# Side-chain recognition between a nanobody and a Veillonella VRR-NUC domain

The target was a VRR-NUC domain-containing protein from Veillonella, possibly a single domain of it.

Target sequence: MIEKDIERWLGIQLKKLGCIYMKFVSPGNDGVPDRIVVLPGGSVIFVELKDKKGVLMANQRIQVARLRKQGALVFVITGMVEAKLFVDDMERVIHELSSTRIPGNSHTTNH

Starting nanobody: QVQLAESGGGLVQAGGSLRLSCAASGRTSLLLAMGWFRQAPGKERDFVAGILTPGTTTYYADSVKGRFTITRDNYKNTLYLQMDSLKPEDTAVYYCKGQVANSRGAGSADVWGQGTLVTVSS

Backbone model:
Amino acid sequence: MIEKDIERWLGIQLKKLGCIYMKFVSPGNDGVPDRIVVLPGGSVIFVELKDKKGVLMANQRIQVARLRKQGALVFVITGMVEAKLFVDDMERVIHELSSTRIPGNSHTTNH
Amino acid sequence: QVQLAESGGGLVQAGGSLRLSCAASGRTSLLLAMGWFRQAPGKERDFVAGILTPGTTTYYADSVKGRFTITRDNYKNTLYLQMDSLKPEDTAVYYCKGQVANSRGAGSADVWGQGTLVTVSS
């Protein structure tokens, strides 16, 4: 199964969970993760997909490390098995978040 | 609100092992992910390891792969970092981080513990 097939499958699954799944491009910053994922509620995750033979190139390792250092959630998913495990985790966390009521507040008073 | 408290730091000889804990309290059902960061003397804080809160999806900095293991006990809401084959370069204050989802439209917010010192002597 090639990377393109895994990417298509993952996009379908994440959209079924209510996520926005988009290509991420940053001109001049080669190696940024391929995809940005926006969860219900607005949380953002970056995803880099590799087929089972794929490895991160040096520029990709640099960009992943930079994003993680800033606290961003960046997942490198290699092959369909890891993709399925990731979707299982995402389904579970999204379900937990959707069942948790966040109190309505028209003001940000938590400073 | 989520509060994080680290424990388990200390002095250990190179080649030794140490396990860090991070207890989460408050609205822990809002945690999307958790992780460990560390700050060595004179350096910027850097990523060590992370986990999605269901506990299956983990990821590691290259420098700790194969030596460190991140796990989470969902019943205790406690994050662990098992550190094996410790090197003097691992000396740092280790911080627990939680990524808390919120409904205020800006995505998630970070919460941090106060840190626990790990010193690895040669």

Residues are numbered sequentially along each chain, without an antibody numbering scheme. All structures and binding effects here were computed, and none is an experimental finding.

The starting design lay across a patch of target strands and helices. From CDR2, L52 rested on target F75 and F86, P54 met target D89, R92 and V93, and T56 and T57 hydrogen-bonded to that aspartate. In CDR1, L32 covered target L39, L73 and V93. CDR3 reached target G71, L73 and L97, while framework E44 formed a salt bridge with target K69. Each mutant was built on the best design so far and compared with it.

1. The mutant combining P54→N and Y59→L was far less likely to bind, by the model, and was discarded. In CDR2, P54 had lain against target D89, R92 and V93, and Y59 against target R68 and F75. The mutant could not be placed reliably, so its contacts were unknown. Losing proline's rigidity may have loosened the loop, but the two effects could not be separated.

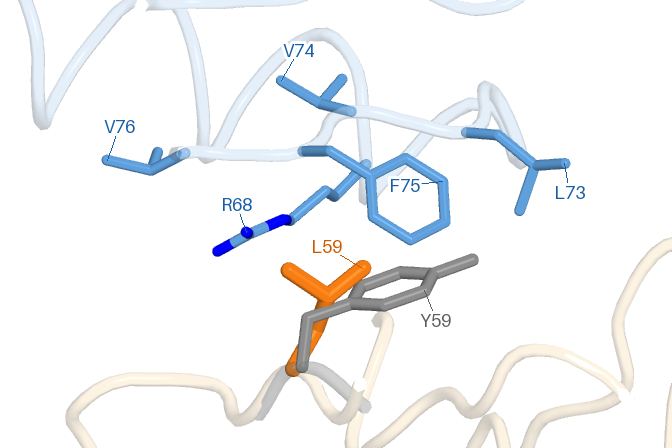
Y59→L near target R68 and F75, with the old side chain in gray, the new one in orange and target residues in blue. These views use one predicted model apiece and draw its polar contacts as dashes; some don't hold up in repeat predictions, and the text doesn't count them.

2. Together, S29→R and R104→Q were predicted to be helpful, and the mutant became the best design so far. In CDR1, S29 had touched target E96 and hydrogen-bonded to target T100. Arginine gave up that bond but formed a salt bridge with the glutamate, a plausible source of the gain. In CDR3, R104 had only grazed target N110 and Q104 found no steady partner, though its contribution could not be excluded.

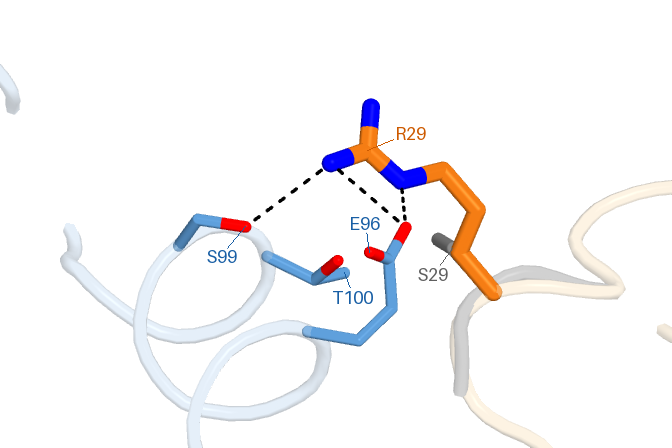
S29→R beside target E96, S99 and T100.

3. With R27→Q and G55→H, the predicted effect was strongly negative, and neither was kept. In CDR1, a faint contact between R27 and target T100 disappeared. In CDR2, glycine had hardly reached target D89, whereas H55 hydrogen-bonded to it and leaned on target L85. However, the nanobody shifted, separating A33 from target L73 and E44 from target K69. The new local contacts may have come at the expense of the overall fit.

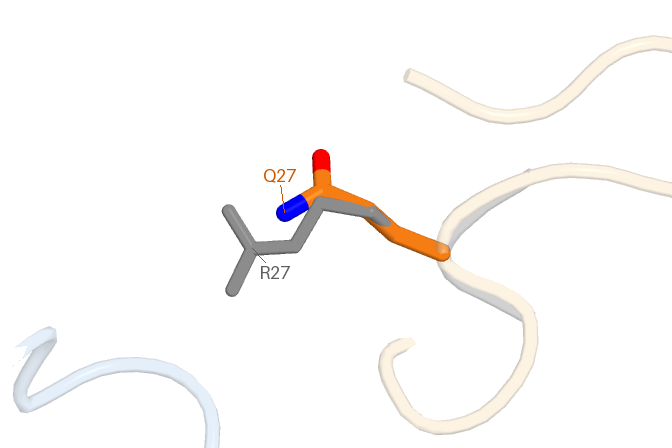
R27→Q, with the old binder laid onto the new pose and no target residue close enough to be drawn.

4. L52→H with T56→E was predicted to be very harmful, and the pair was dropped. L52 had nestled among target F75, F86, D89 and M90, and T56 had hydrogen-bonded to target D89. No dependable pose emerged. Chemistry suggested trouble at both CDR2 sites: a polar ring in a largely hydrophobic pocket, and a negative charge beside an aspartate.

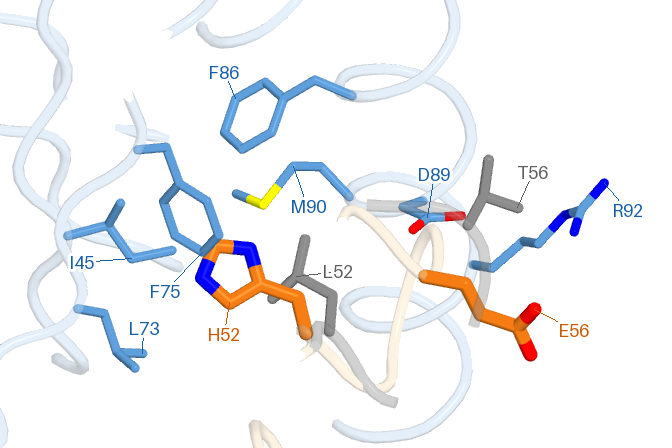
L52→H and T56→E laid onto the earlier design's pose, near target F75, F86, D89 and M90.

5. The substitutions L32→V and A101→D were predicted to be harmless but brought no clear gain, so they were not retained. The shorter V32 kept target L39 and V93 but lost L73. In CDR3, D101 preserved alanine's contact with target L97, reached target G41 and added hydrogen bonding to target S43. A loss and a gain may have cancelled, or both may have mattered little.

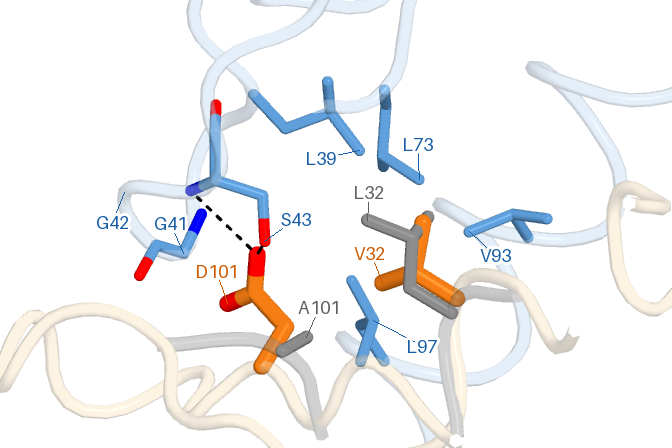
A101→D and L32→V among target L39, G41, S43, L73, V93 and L97.

6. The model made the mutant carrying L30→G and Y59→T more likely to bind, and it became the best design so far. Threonine kept tyrosine's contact with target F75 and replaced packing on target R68 with a hydrogen bond. Its small size and hydroxyl seemed suited to this boundary between aromatic and charged surface. In CDR1, G30 gave up leucine's contact with target T100 and merely brushed target L97. Nearby, the binder's T57 gained target F86. Neither substitution could be credited alone.

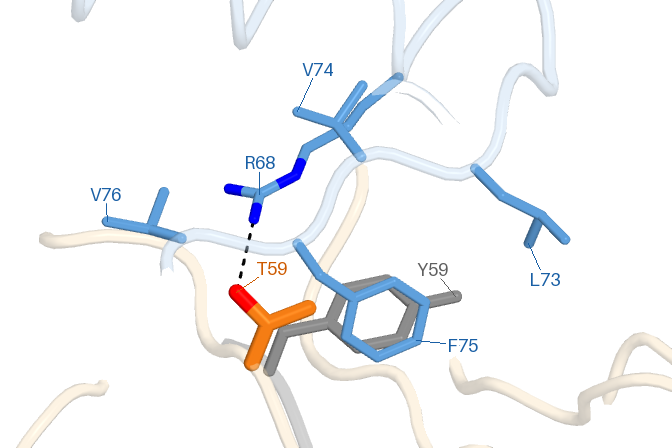
Y59→T beside target R68 and F75.

7. For L52→G with G55→R, the predicted effect was sharply negative, and the mutant was set aside. It had no trustworthy pose. Glycine removed the side chain that had filled the space by target F75, F86 and M90. Arginine at 55 might have complemented target D89, but it put bulk into a part of the loop that may have needed glycine's backbone freedom.

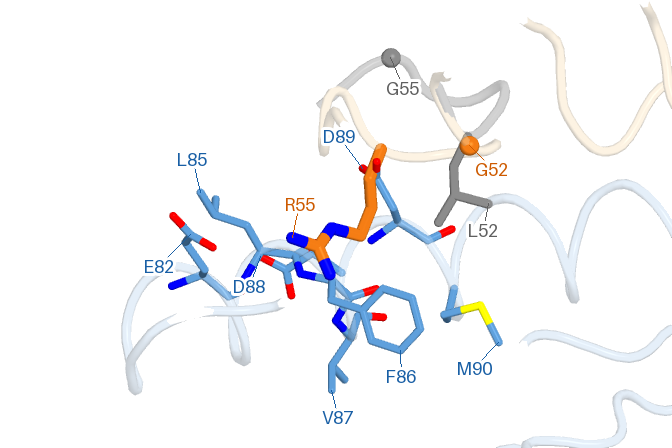
L52→G and G55→R laid onto the earlier design's pose, near target L85, F86, D89 and M90.

8. L31→E and P54→V left the nanobody less likely to bind, by the model, and were not carried forward. In CDR1, L31 had skimmed target V93, while E31 made no lasting contact. V54 held target R92 and V93 but lost D89. The binder's L52 also left that aspartate, and L32 and A33 left target L73. Despite added framework packing, both loops appeared less well seated.

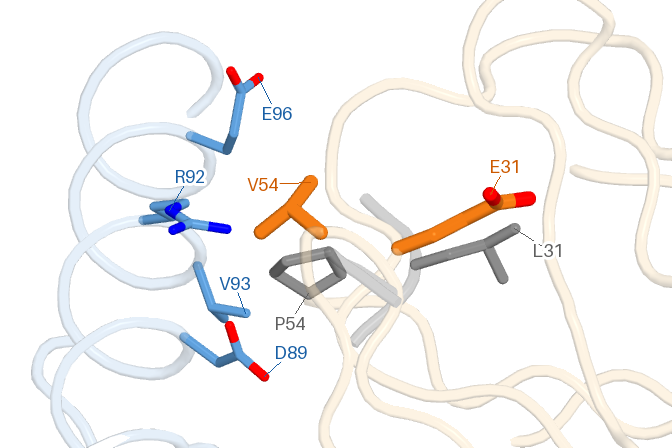
P54→V and L31→E near target D89, R92, V93 and E96.

9. Pairing G55→V with T59→I was predicted to be highly harmful, and the best design so far stood. The model found no convincing placement. Isoleucine lacked the hydroxyl with which T59 could bond to target R68, and branched valine may have strained the loop where glycine had passed close to target D89.

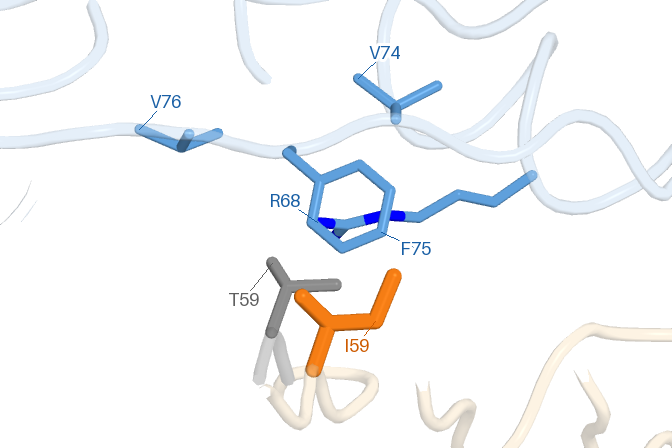
T59→I near target R68 and F75.

10. The predicted effect of L31→V with L32→I was about neutral, and neither was adopted. V31 lost leucine's marginal contact with target V93. L32 had touched target L39, I45, L73 and V93, whereas I32 kept only V93 of these and added L97. Framework F37 meanwhile gained target G71 and L73. This hydrophobic patch seemed to tolerate some rearrangement of aliphatic side chains.

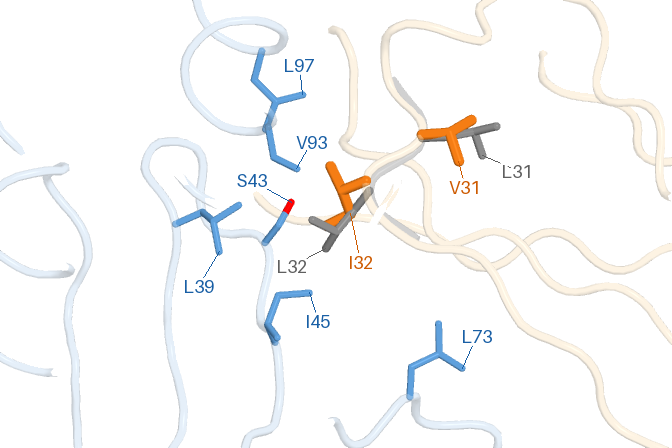
L32→I and L31→V near target L39, I45, L73, V93 and L97.

11. G30→V and G50→D had a positive predicted effect, making this mutant the best design so far. V30, like glycine, only brushed target L97. In CDR2, D50 lay against target F75, which glycine had scarcely reached. Aspartate was not an obvious partner for an aromatic ring, and the local contacts explained little. The benefit may have been indirect, since the binder's R29 gained a hydrogen bond to target S99 and its N102 a backbone bond to target S43.

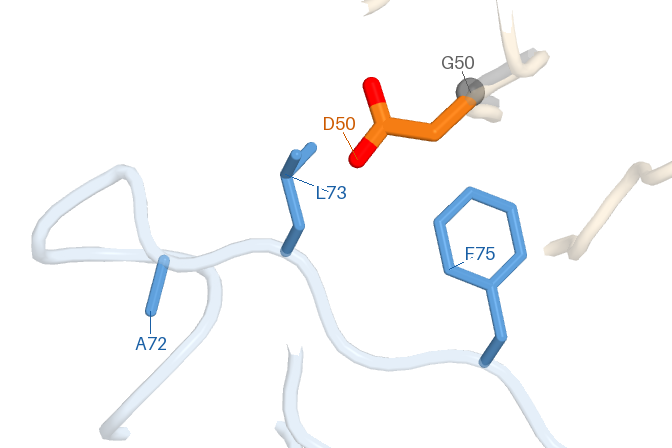
G50→D beside target A72, L73 and F75.

12. The combination of R27→K and P54→F was predicted to be harmful and was rejected. By now R27 hydrogen-bonded to the backbone of target R101 and rested on target P103. Lysine kept the charge but lost both interactions, only grazing target T100. F54 retained target R92 and V93 but traded D89 for E96, and the binder's T56 lost a hydrogen bond to target D89. The large ring may have displaced the loop.

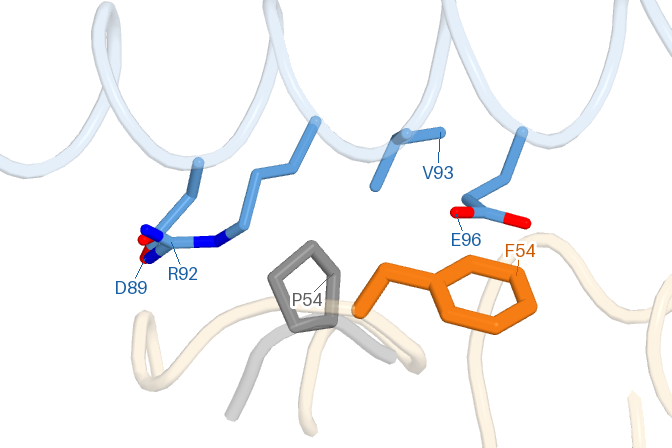
P54→F beside target D89, R92, V93 and E96.

13. With L52→T and T59→M, binding was much less likely, by the model, and both were abandoned. The smaller T52 kept target F75 but lost F86 and D89. M59 lay along target V64 and R68, without threonine's hydrogen bond or its contact with target F75. The nanobody moved, pulling D50 off target F75 and P54 off target D89, consistent with a weakened CDR2 anchor.

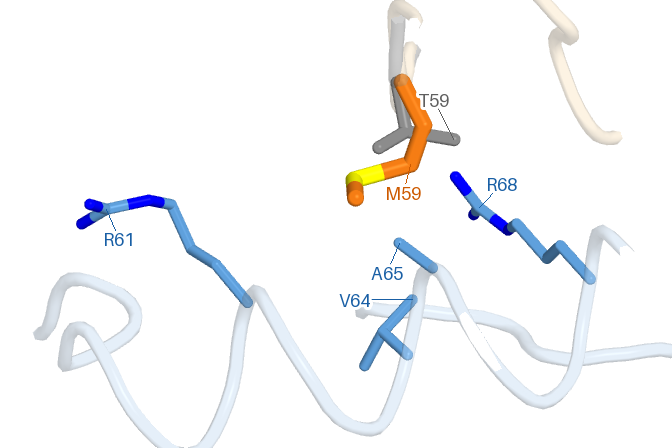
T59→M near target R61, V64, A65 and R68, with the old binder laid onto the new pose.

14. P54→A with T58→F gave a negative predicted effect, so the best design so far was unchanged. A54 retained target D89 and R92 but fell short of V93. F58, like threonine, had little contact with target F75. The binder's L32 also lost target V93, and T56 lost target L85. Smaller, larger and polar replacements for proline had all appeared in poorer mutants, suggesting that its shape mattered, although none was tested alone.

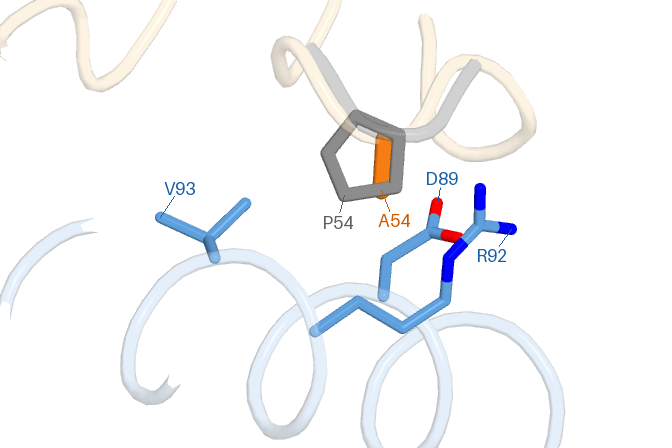
P54→A beside target D89, R92 and V93.

15. The CDR1 substitutions R29→Y and L32→S were predicted to be severely harmful and were not kept. No reliable pose was obtained. Tyrosine could not reproduce arginine's salt bridge to target E96, and serine offered a short polar group where leucine had covered target L73 and V93. Either loss could have contributed.

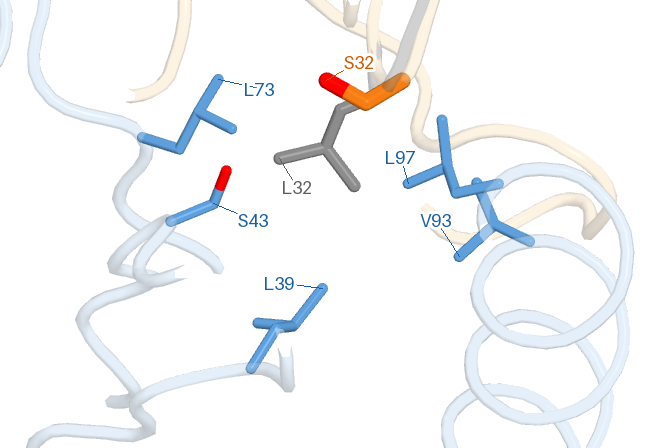
L32→S laid onto the earlier design's pose, near target L39, L73, V93 and L97.

16. The mutant with L31→R and L32→V was less likely to bind, by the model, and was discarded. R31 exchanged a faint contact with target V93 for packing on target L97, while V32 kept target V93 but lost L73. The pose shifted, breaking R29's bonds to target E96 and S99 and N102's backbone bond to target S43. Valine had been tolerated earlier, which cast suspicion on the arginine, though the partner substitution and background differed.

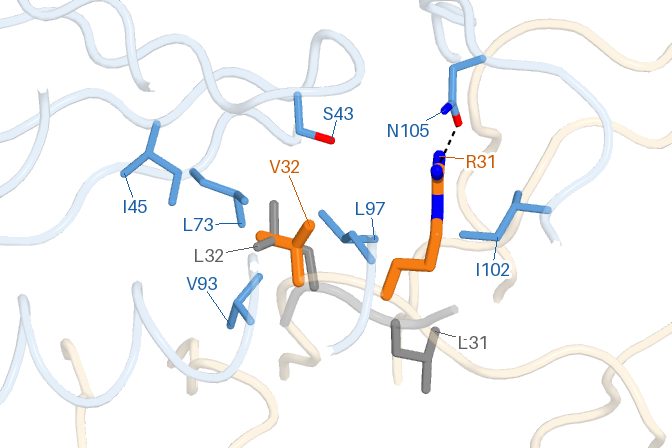
L32→V and L31→R near target L73, V93 and L97.

The best design overall was mutant 11, carrying S29→R, L30→V, G50→D, Y59→T and R104→Q relative to the start. By the model it was far more likely to bind than the starting design, and its interface was predicted with confidence.

Final nanobody: QVQLAESGGGLVQAGGSLRLSCAASGRTRVLLAMGWFRQAPGKERDFVADILTPGTTTTYADSVKGRFTITRDNYKNTLYLQMDSLKPEDTAVYYCKGQVANSQGAGSADVWGQGTLVTVSS

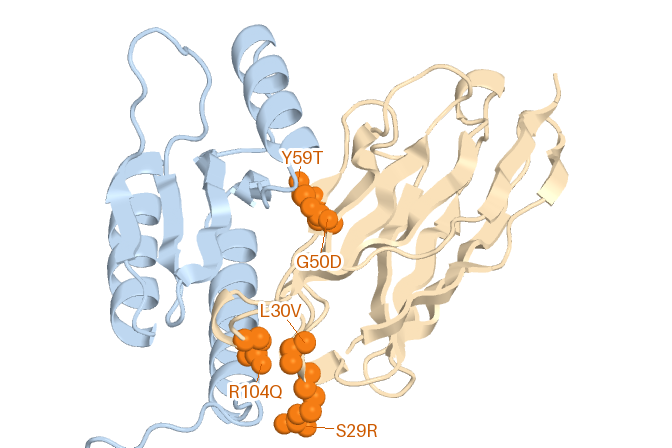
The final complex, with the target in pale blue, the binder in pale orange and side chains that differ from the start as orange spheres.

Because substitutions came in pairs, preferences at single positions remained inferences. The predictions favored an interface centered on CDR2: leucine at 52 against target F75 and F86, proline at 54 against target D89, R92 and V93, glycine at 55, and threonines at 56 and 57 bonding to target D89. At 59 they favored small, polar threonine between target R68 and F75, and aspartate at 50 accompanied a gain. In CDR1 they favored an aliphatic residue at 32 over target V93, arginine at 29 for target E96, and arginine at 27 for the backbone of target R101. Framework E44, paired with target K69, and CDR3 contacts with target G41 to S43, G71, L73 and L97 completed the modelled interface. The changes to avoid, by these predictions, were smaller or polar residues at 52, replacement of P54, any of the tested side chains at 55, acid at 56, purely hydrophobic residues at 59, charge at 31, serine at 32 and loss of either CDR1 arginine.